# Fitting a minibinder to a cyanobacterial CIA30-domain protein

How can a small helical protein grip a surface that mixes greasy side chains, exposed backbone and arginines? Covering the greasy parts is favorable, but any polar group stripped of water needs a new partner. That is the problem posed by this site on a cyanobacterial NADH:ubiquinone oxidoreductase intermediate-associated protein 30 (CIA30) domain-containing protein.

Target sequence: MTTPPPQPAPQIRVIASGAAFNAWSSLNDTIMGGSSRAGCRITDDGLLLEGDVVSEGGGFVSCRSPVFKPPLDLTAYRGLRLSLDGQGRSFKFAVACRDGVLGLTELIPGGLRWVSTVPTQPNGLTVVEIPFAQLKPVVRASPIKLPLRFDSSCITRLQLLHSRFGDDGEANPGYRSGSIQLLIRSIEAF

Starting binder, 64 residues in three helices: MSKEEREKLKKELEEFLKKQEEKIQKAIETGDLEALMQHLKGTEDPEYMKKRFEEYRRAKRRRR

The predicted pose of the binder on its target:
Amino acid sequence: MTTPPPQPAPQIRVIASGAAFNAWSSLNDTIMGGSSRAGCRITDDGLLLEGDVVSEGGGFVSCRSPVFKPPLDLTAYRGLRLSLDGQGRSFKFAVACRDGVLGLTELIPGGLRWVSTVPTQPNGLTVVEIPFAQLKPVVRASPIKLPLRFDSSCITRLQLLHSRFGDDGEANPGYRSGSIQLLIRSIEAF
Amino acid sequence: MSKEEREKLKKELEEFLKKQEEKIQKAIETGDLEALMQHLKGTEDPEYMKKRFEEYRRAKRRRR
Repeated sequence: MTTPPPQPAPQIRVIASGAAFNAWSSLNDTIMGGSSRAGCRITDDGLLLEGDVVSEGGGFVSCRSPVFKPPLDLTAYRGLRLSLDGQGRSFKFAVACRDGVLGLTELIPGGLRWVSTVPTQPNGLTVVEIPFAQLKPVVRASPIKLPLRFDSSCITRLQLLHSRFGDDGEANPGYRSGSIQLLIRSIEAF
Repeated sequence: MSKEEREKLKKELEEFLKKQEEKIQKAIETGDLEALMQHLKGTEDPEYMKKRFEEYRRAKRRRR
């Protein structure tokens, strides 16, 4: 008895890698009156978010993709693989998409995000696979326990965020203020 | 999804948002900056965040 050969897994699709992080930008707590200063620059090895995280009045820095136009259709894939050097900090990975409930979440002030926590090892590269099924919906920072469905056919933006605030109103135990360097080497669909 | 399931989900979402708004408004009225930041952190809508933070500042100027 033989089974048919499995369909080939979808090939790895490079979303961003090395010097090809076009138009990624920072978004820091200064939008709420904080004093953190981090900027994005492209290097041969990836996107480097670097600067200082200041807890008082805020306590977050981030980098994010432009809005994808057209949105990414990743229905052939199971998730996203990140390769990054975060020097022991814990980050939140956030994905925006058109929700699977026909525009209901478009009415949410402040928007809906699909998130996963990304711990990083203290030295060197961390490689993490984030299945789409693992992503959890949040409104601002509050998890929502409604049967919203992540729509991998219409991904509009990616973000990595380092914040003193965790999910569910808890502190981020992997938070560290002060000098920060996050190198994102690649983001791939698997 | 049936119309009934979608309508139920809409009502549940509206109730969730109402509870969130009550928490944000309470933080603004009581001057609880930490609570406000808890509810606004990580949003991708910077204009929404700026609006709510300005409301906080306005309310703070009125308090003694």

Nothing here has been tested at the bench; all structures and effects on binding are computed. Each mutant is made from and compared with the parent, the best design so far. Replacements are always in the binder.

## M1L/K10V/Q20N

Binder M1 grazes target V101, while in helix 1, K10 rests on target L104 and Q20 hydrogen-bonds to target S142. What does M1L/K10V/Q20N do to predicted binding?

It impairs it severely, and no reliable complex emerges. Asparagine may fall short of S142, and valine suits a helix poorly, but no single replacement can be blamed.

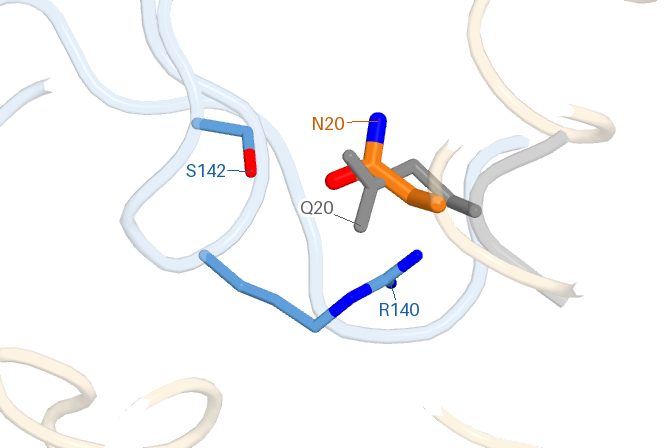
Q20N laid onto the parent's pose near target R140 and S142, with the old side chain gray, the new one orange and target residues blue. Only one of the repeated predictions is pictured each time, with dashes for its possible hydrogen bonds; some don't hold up in repeat predictions, and the text doesn't count them.

## E34A/E44K/Y48R

Binder E34 and E44 form salt bridges with target R164 and R157 respectively, and Y48 lies against target P109, G110 and R140. Is the binder predicted to bind better with E34A/E44K/Y48R?

No, far worse, with no dependable pose. Removing acids and adding bases beside target arginines probably turns attraction into repulsion, though the replacements are not tested separately.

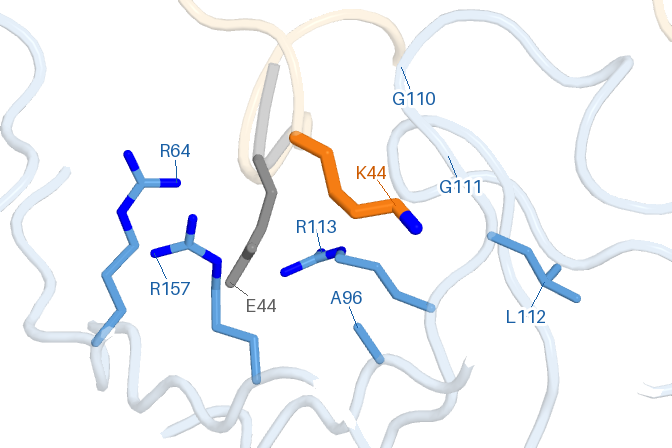
E44K among target R64, R113 and R157.

## M37Q

M37, in binder helix 2, touches target M32, G57, G58 and F165. If M37Q were made, would predicted binding suffer?

No, it would hold steady. Glutamine keeps M32 and F165 and hydrogen-bonds to the G57 backbone, perhaps offsetting the lost packing on the glycines.

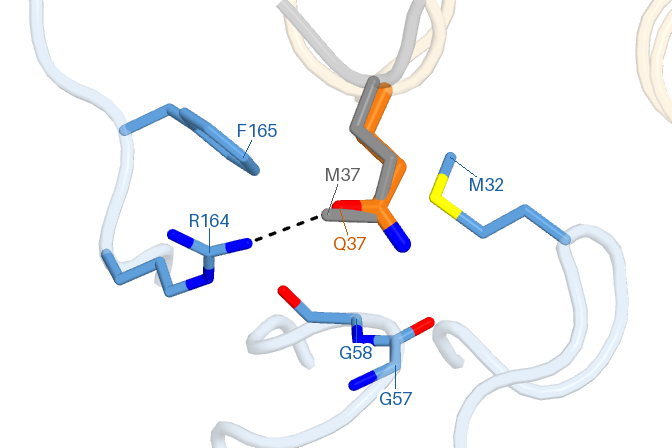
M37Q beside target M32, G57, G58 and F165.

## Q38Y

Binder Q38, in helix 2, lies on target F165 and G169 and hydrogen-bonds to the G169 backbone. How would Q38Y change modelled engagement with the target?

It strengthens it, and this mutant becomes the parent. Tyrosine keeps those contacts and also bonds to the target's D168 backbone, while binder E44 gains a backbone bond with target G110. A ring with a polar tip plausibly suits this mix of aromatic surface and exposed backbone.

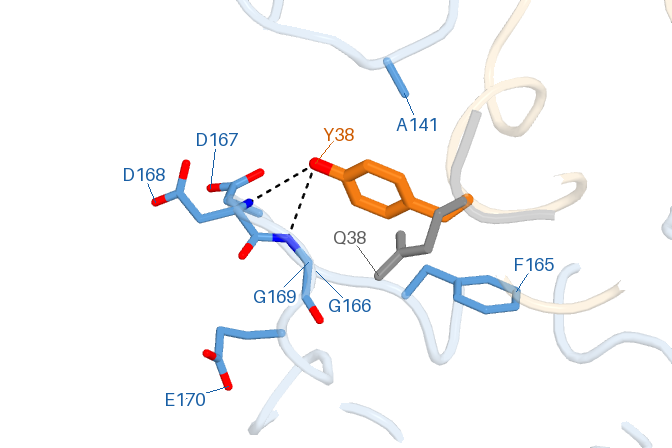
Q38Y near target F165, D168 and G169.

## T43I

T43, in the binder loop between helices 2 and 3, hydrogen-bonds to the backbone of target G110. Does T43I make a better or a worse binder in the prediction?

A much worse one, which finds no convincing pose. Isoleucine lacks threonine's hydroxyl and may sit awkwardly in this loop, but the cause is uncertain.

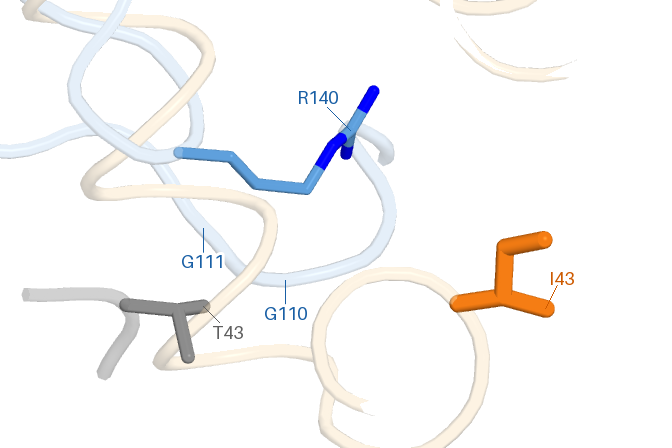
T43I laid onto the parent's pose near target G110, G111 and R140.

## M37H

Binder M37 still sits against target M32, G57, G58 and F165. With M37H, does predicted binding go up, go down or stay flat?

Up, and H37 is carried forward. Histidine packs on M32, G57 and G58 and hydrogen-bonds to the backbones of both M32 and G57. Its flat ring may succeed by combining packing with polar bonds, where glutamine bonded to G57 but gave up glycine packing. The binder loop also adjusts, with T43 trading its G110 bond for contact with target R140.

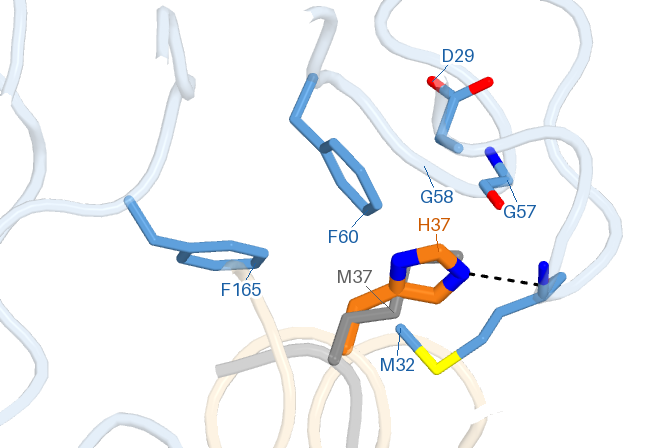
M37H beside target M32, G57, G58 and F165.

## D45H

Binder loop residue D45 touches target G110, and their backbones share a hydrogen bond. What is the expected effect of D45H on binding?

Essentially none. Histidine keeps the bond and adds contact with target G111. A backbone bond needs no particular side chain, which may explain the tolerance.

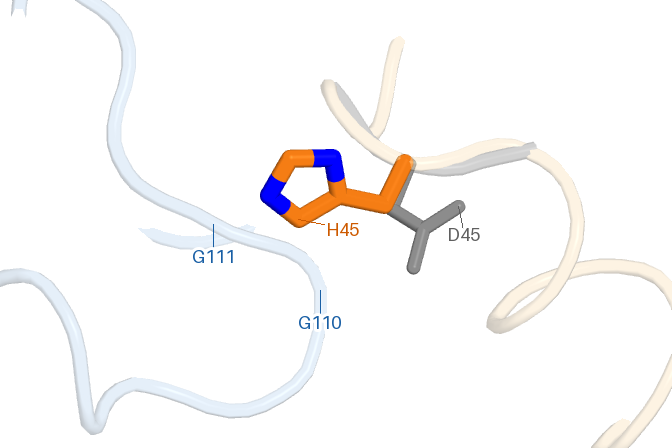
D45H next to target G110 and G111.

## L33H

L33, in binder helix 2, leans on target G57. Does the modelled binder hold the target better with L33H?

No, about the same. Histidine stays on G57 and hydrogen-bonds to the target's M32 backbone, but the new bond may only repay the cost of displacing water.

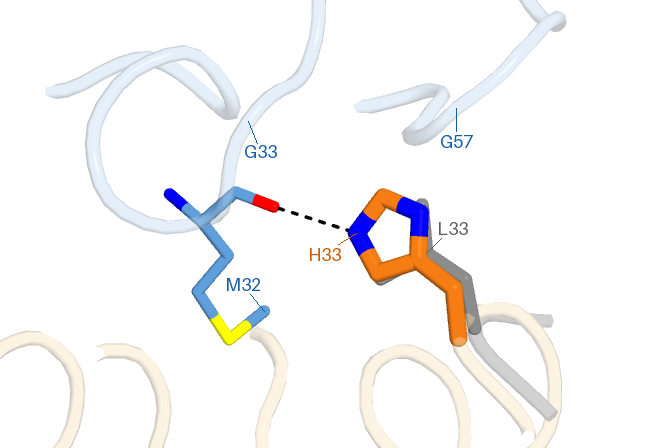
L33H near target M32, G33 and G57.

## Y38Q/H39R/Y48F

Binder Y38 covers target F165, D168 and G169, H39 shares a backbone bond with target A141, and Y48 in helix 3 meets target P109, G110 and R140. Would predicted binding suffer under Y38Q/H39R/Y48F?

No, it would improve, and this becomes the parent, with glutamine back at 38. R39 keeps the A141 bond and reaches D168 with a salt bridge and a hydrogen bond to its backbone. F48 packs as tyrosine did, and Q38 touches F165 and G169 without a hydrogen bond. The new charge pair is a tempting explanation, but the credit belongs to the set.

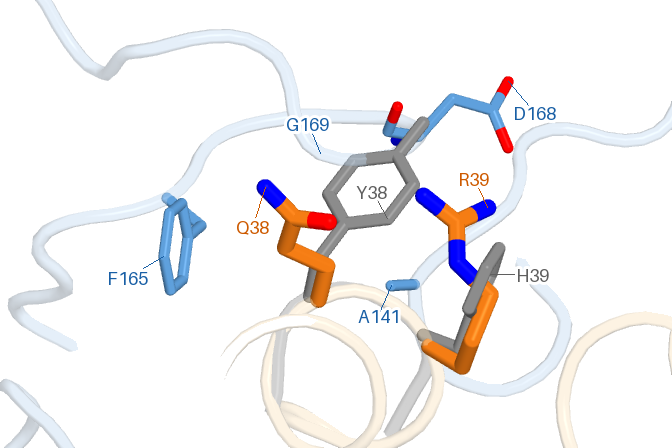
Y38Q and H39R near target A141, F165, D168 and G169.

## G42Y/E44D/F48W

In the binder loop, the G42 backbone bonds to target R113, while E44 pairs with target R157 and bonds through its backbone to R64 and G110. Binder F48 lies on target P109, G110 and R140. How would G42Y/E44D/F48W alter computed engagement?

It weakens it. Y42 reaches target K92, V138, A141 and L161, and D44 forms salt bridges with R113 and R157. Yet the backbone bonds at 44 disappear, W48 leaves G110, and binder R39 loses its bonds to the A141 and D168 backbones. The replacements together may pull the loop out of position.

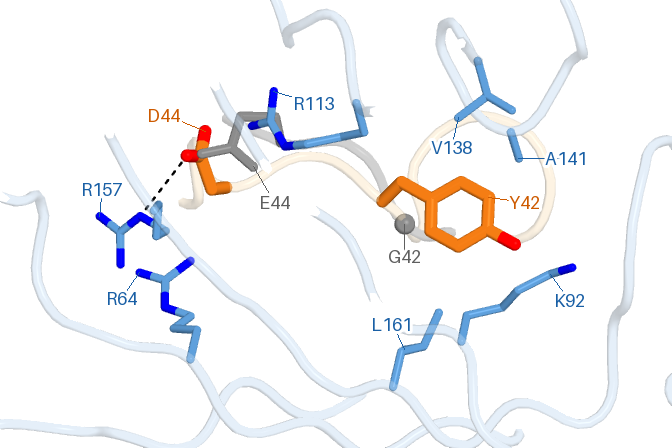
E44D and G42Y among target K92, R113, V138, R157 and L161.

## L13H

L13, in binder helix 1, nestles among target L104, I108 and L146. Is L13H predicted to give a better or a worse binder?

A far worse one, without a trustworthy pose. These greasy neighbors offer histidine's nitrogens no side-chain partner, so burying them is probably costly.

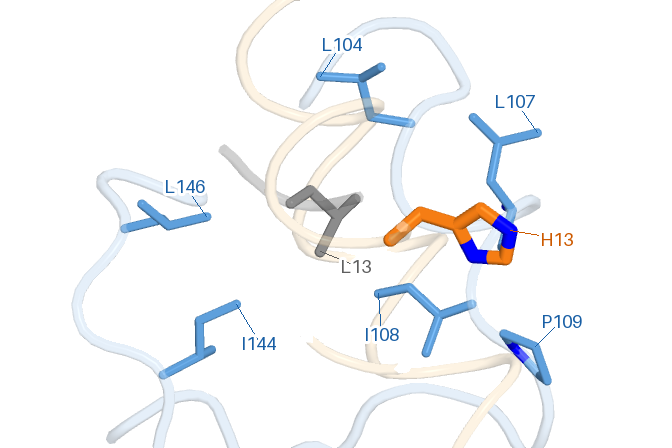
L13H laid onto the parent's pose near target L104, I108 and L146.

## L13E

The parent keeps L13 against target L104, I108 and L146. Up, down or flat: where does L13E take predicted binding?

Sharply down, again with no settled complex. Glutamate would put a charge in an oily patch, and both polar replacements suggest that this position needs a hydrophobic side chain.

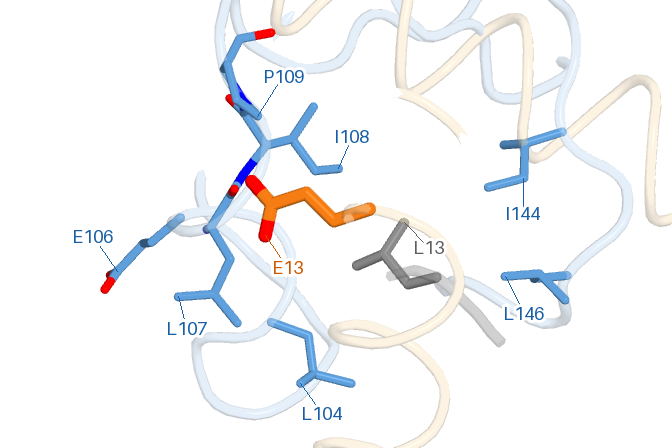
L13E laid onto the parent's pose near target L104, I108 and L146.

## R39K

Binder R39 forms a salt bridge with target D168 and bonds to the backbones of D168 and A141. What does R39K mean for modelled binding?

No real change. Lysine retains the A141 backbone bond but loses contact with D168. That salt bridge thus seems dispensable, which cautions against crediting it for the earlier gain.

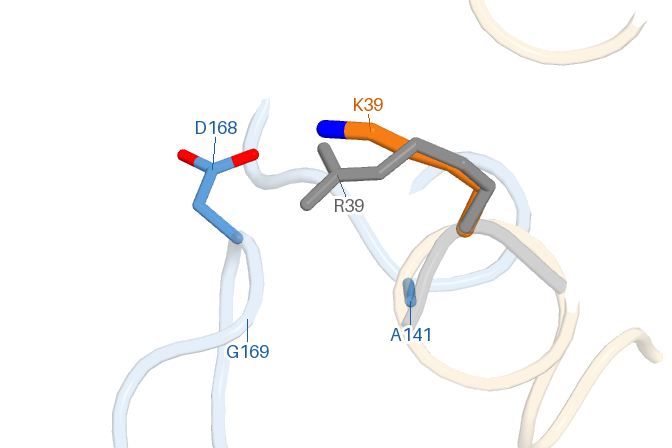
R39K near target A141, D168 and G169.

## R6D

R6, in binder helix 1, touches target L102 and L104 and hydrogen-bonds to the L102 backbone. Is binding expected to be better with R6D?

No, about the same. Aspartate keeps only the packing on L102. This edge of the interface is probably wet enough to accept either charge.

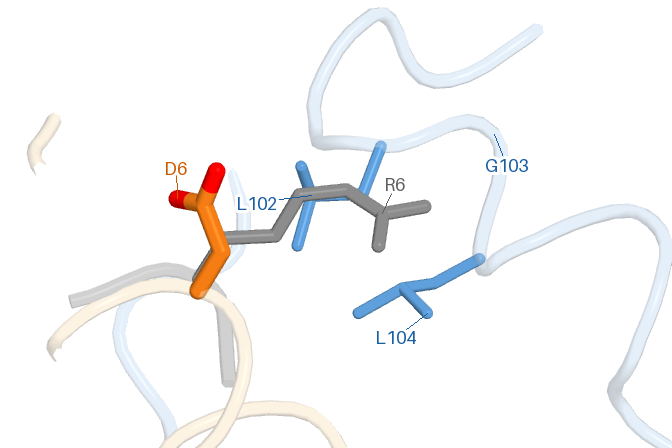
R6D beside target L102, G103 and L104.

## T43W

Binder T43 now rests on target G110 and R140. If T43W were made, would computed binding suffer?

No, it would stay level. Tryptophan reaches target K92, A94, R113, V115, V138 and L161, with hydrogen bonds to R113 and the R140 backbone. Meanwhile binder G42 and E44 give up their earlier backbone bonds, so gains and losses may cancel. Neither bulk nor a missing hydroxyl readily explains the T43I result, then, although that mutant had a different parent.

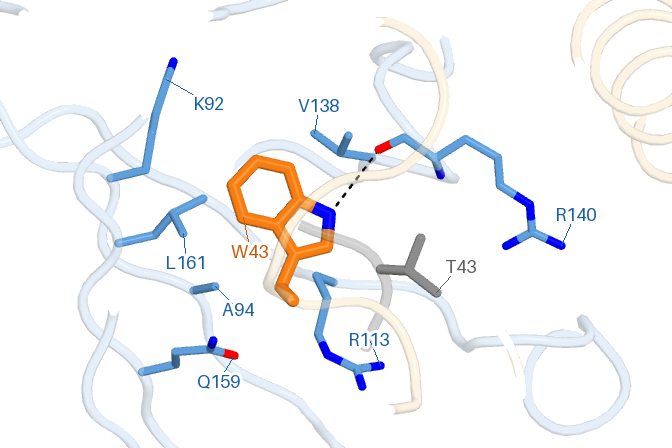
T43W among target K92, A94, R113, V138, R140 and L161.

## G42W

Binder G42 has no side chain and bonds through its backbone to target R113. How would G42W change predicted engagement?

It weakens it. Tryptophan touches target K92, R140, A141, L161 and G166, but the R113 bond goes, as do binder R39's links to the A141 backbone and the D168 charge. Both mutants with a ring at 42 fare worse, suggesting that the loop relies on glycine's small size or flexibility.

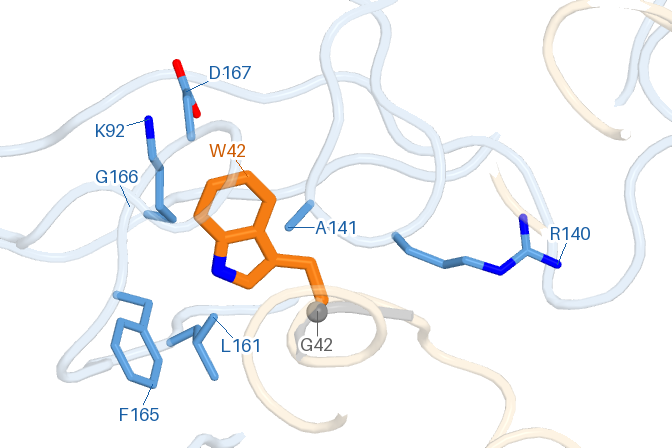
G42W near target K92, R140, A141, L161 and G166.

## F48L

Binder F48 spreads over target P109, G110 and R140. Does F48L yield a better or a worse binder in the model?

Neither; it stays comparable. Leucine touches only R140, and binder G42 shifts its backbone bond from target R113 to Q159. An aromatic ring appears optional here.

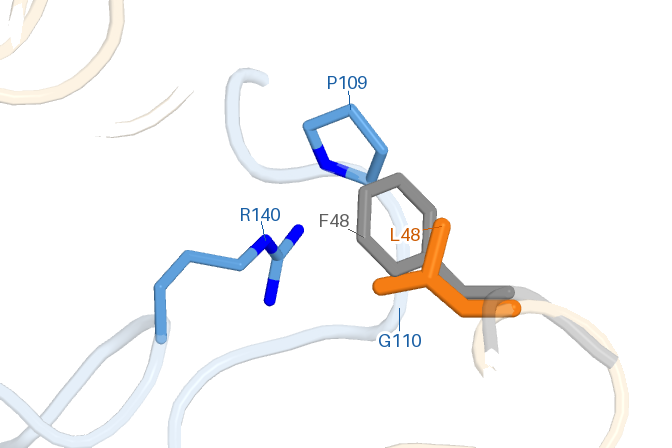
F48L beside target P109, G110 and R140.

## Q20S

Q20, in binder helix 1, hydrogen-bonds to target S142. Is predicted binding up, down or flat with Q20S?

Flat. Serine bonds to target R140 instead, so one polar contact may simply stand in for another.

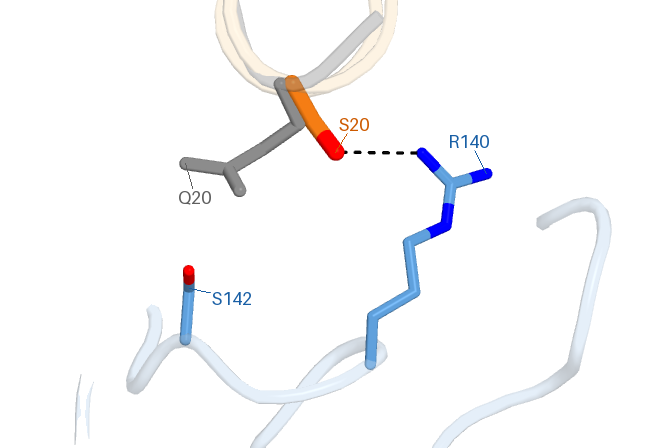
Q20S near target R140 and S142.

## What does this target want from a binder?

The best design is the parent produced by Y38Q/H39R/Y48F. It differs from the start by M37H/H39R/Y48F, has a confidently modelled interface and is predicted to bind far better.

Final sequence: MSKEEREKLKKELEEFLKKQEEKIQKAIETGDLEALHQRLKGTEDPEFMKKRFEEYRRAKRRRR

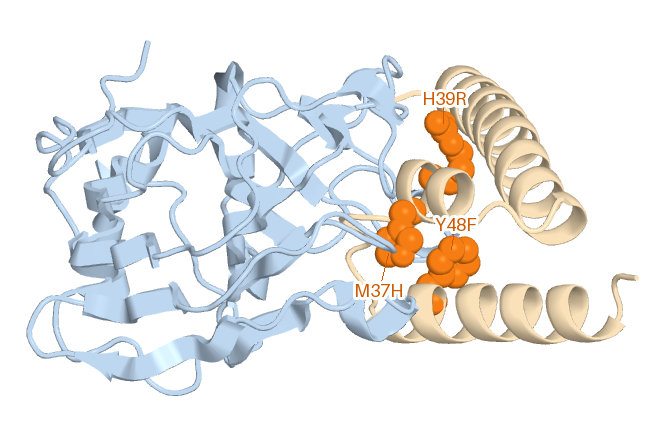
The whole final complex, with the target pale blue, the binder pale orange and side chains that differ from the start as orange spheres.

The predictions favor a hydrophobic face on binder helix 1, with L13 against target L104, I108 and L146. Binder L9, F16 and L17 extend that face, and M49 and F53 in helix 3 cover target M32, though none of these is varied. In helix 2, they favor histidine at 37, which both packs and bonds to the target backbone at M32 and G57. Tyrosine at 38 helps in an earlier parent, but the best design does without it.

In the binder loop, the predictions favor keeping G42 and T43. Acids at 34 and 44, facing target R164 and R157, also look worth keeping, although they are changed only alongside other positions. Binder positions 6, 20, 33, 39, 45 and 48 each accept a different residue with little predicted effect.

The things to avoid are polar or charged side chains at 13, isoleucine at 43, large rings at 42 and, probably, added positive charge facing the target's arginines. Extra contacts alone do not ensure better predicted binding, especially when they come at the expense of the loop's backbone hydrogen bonds.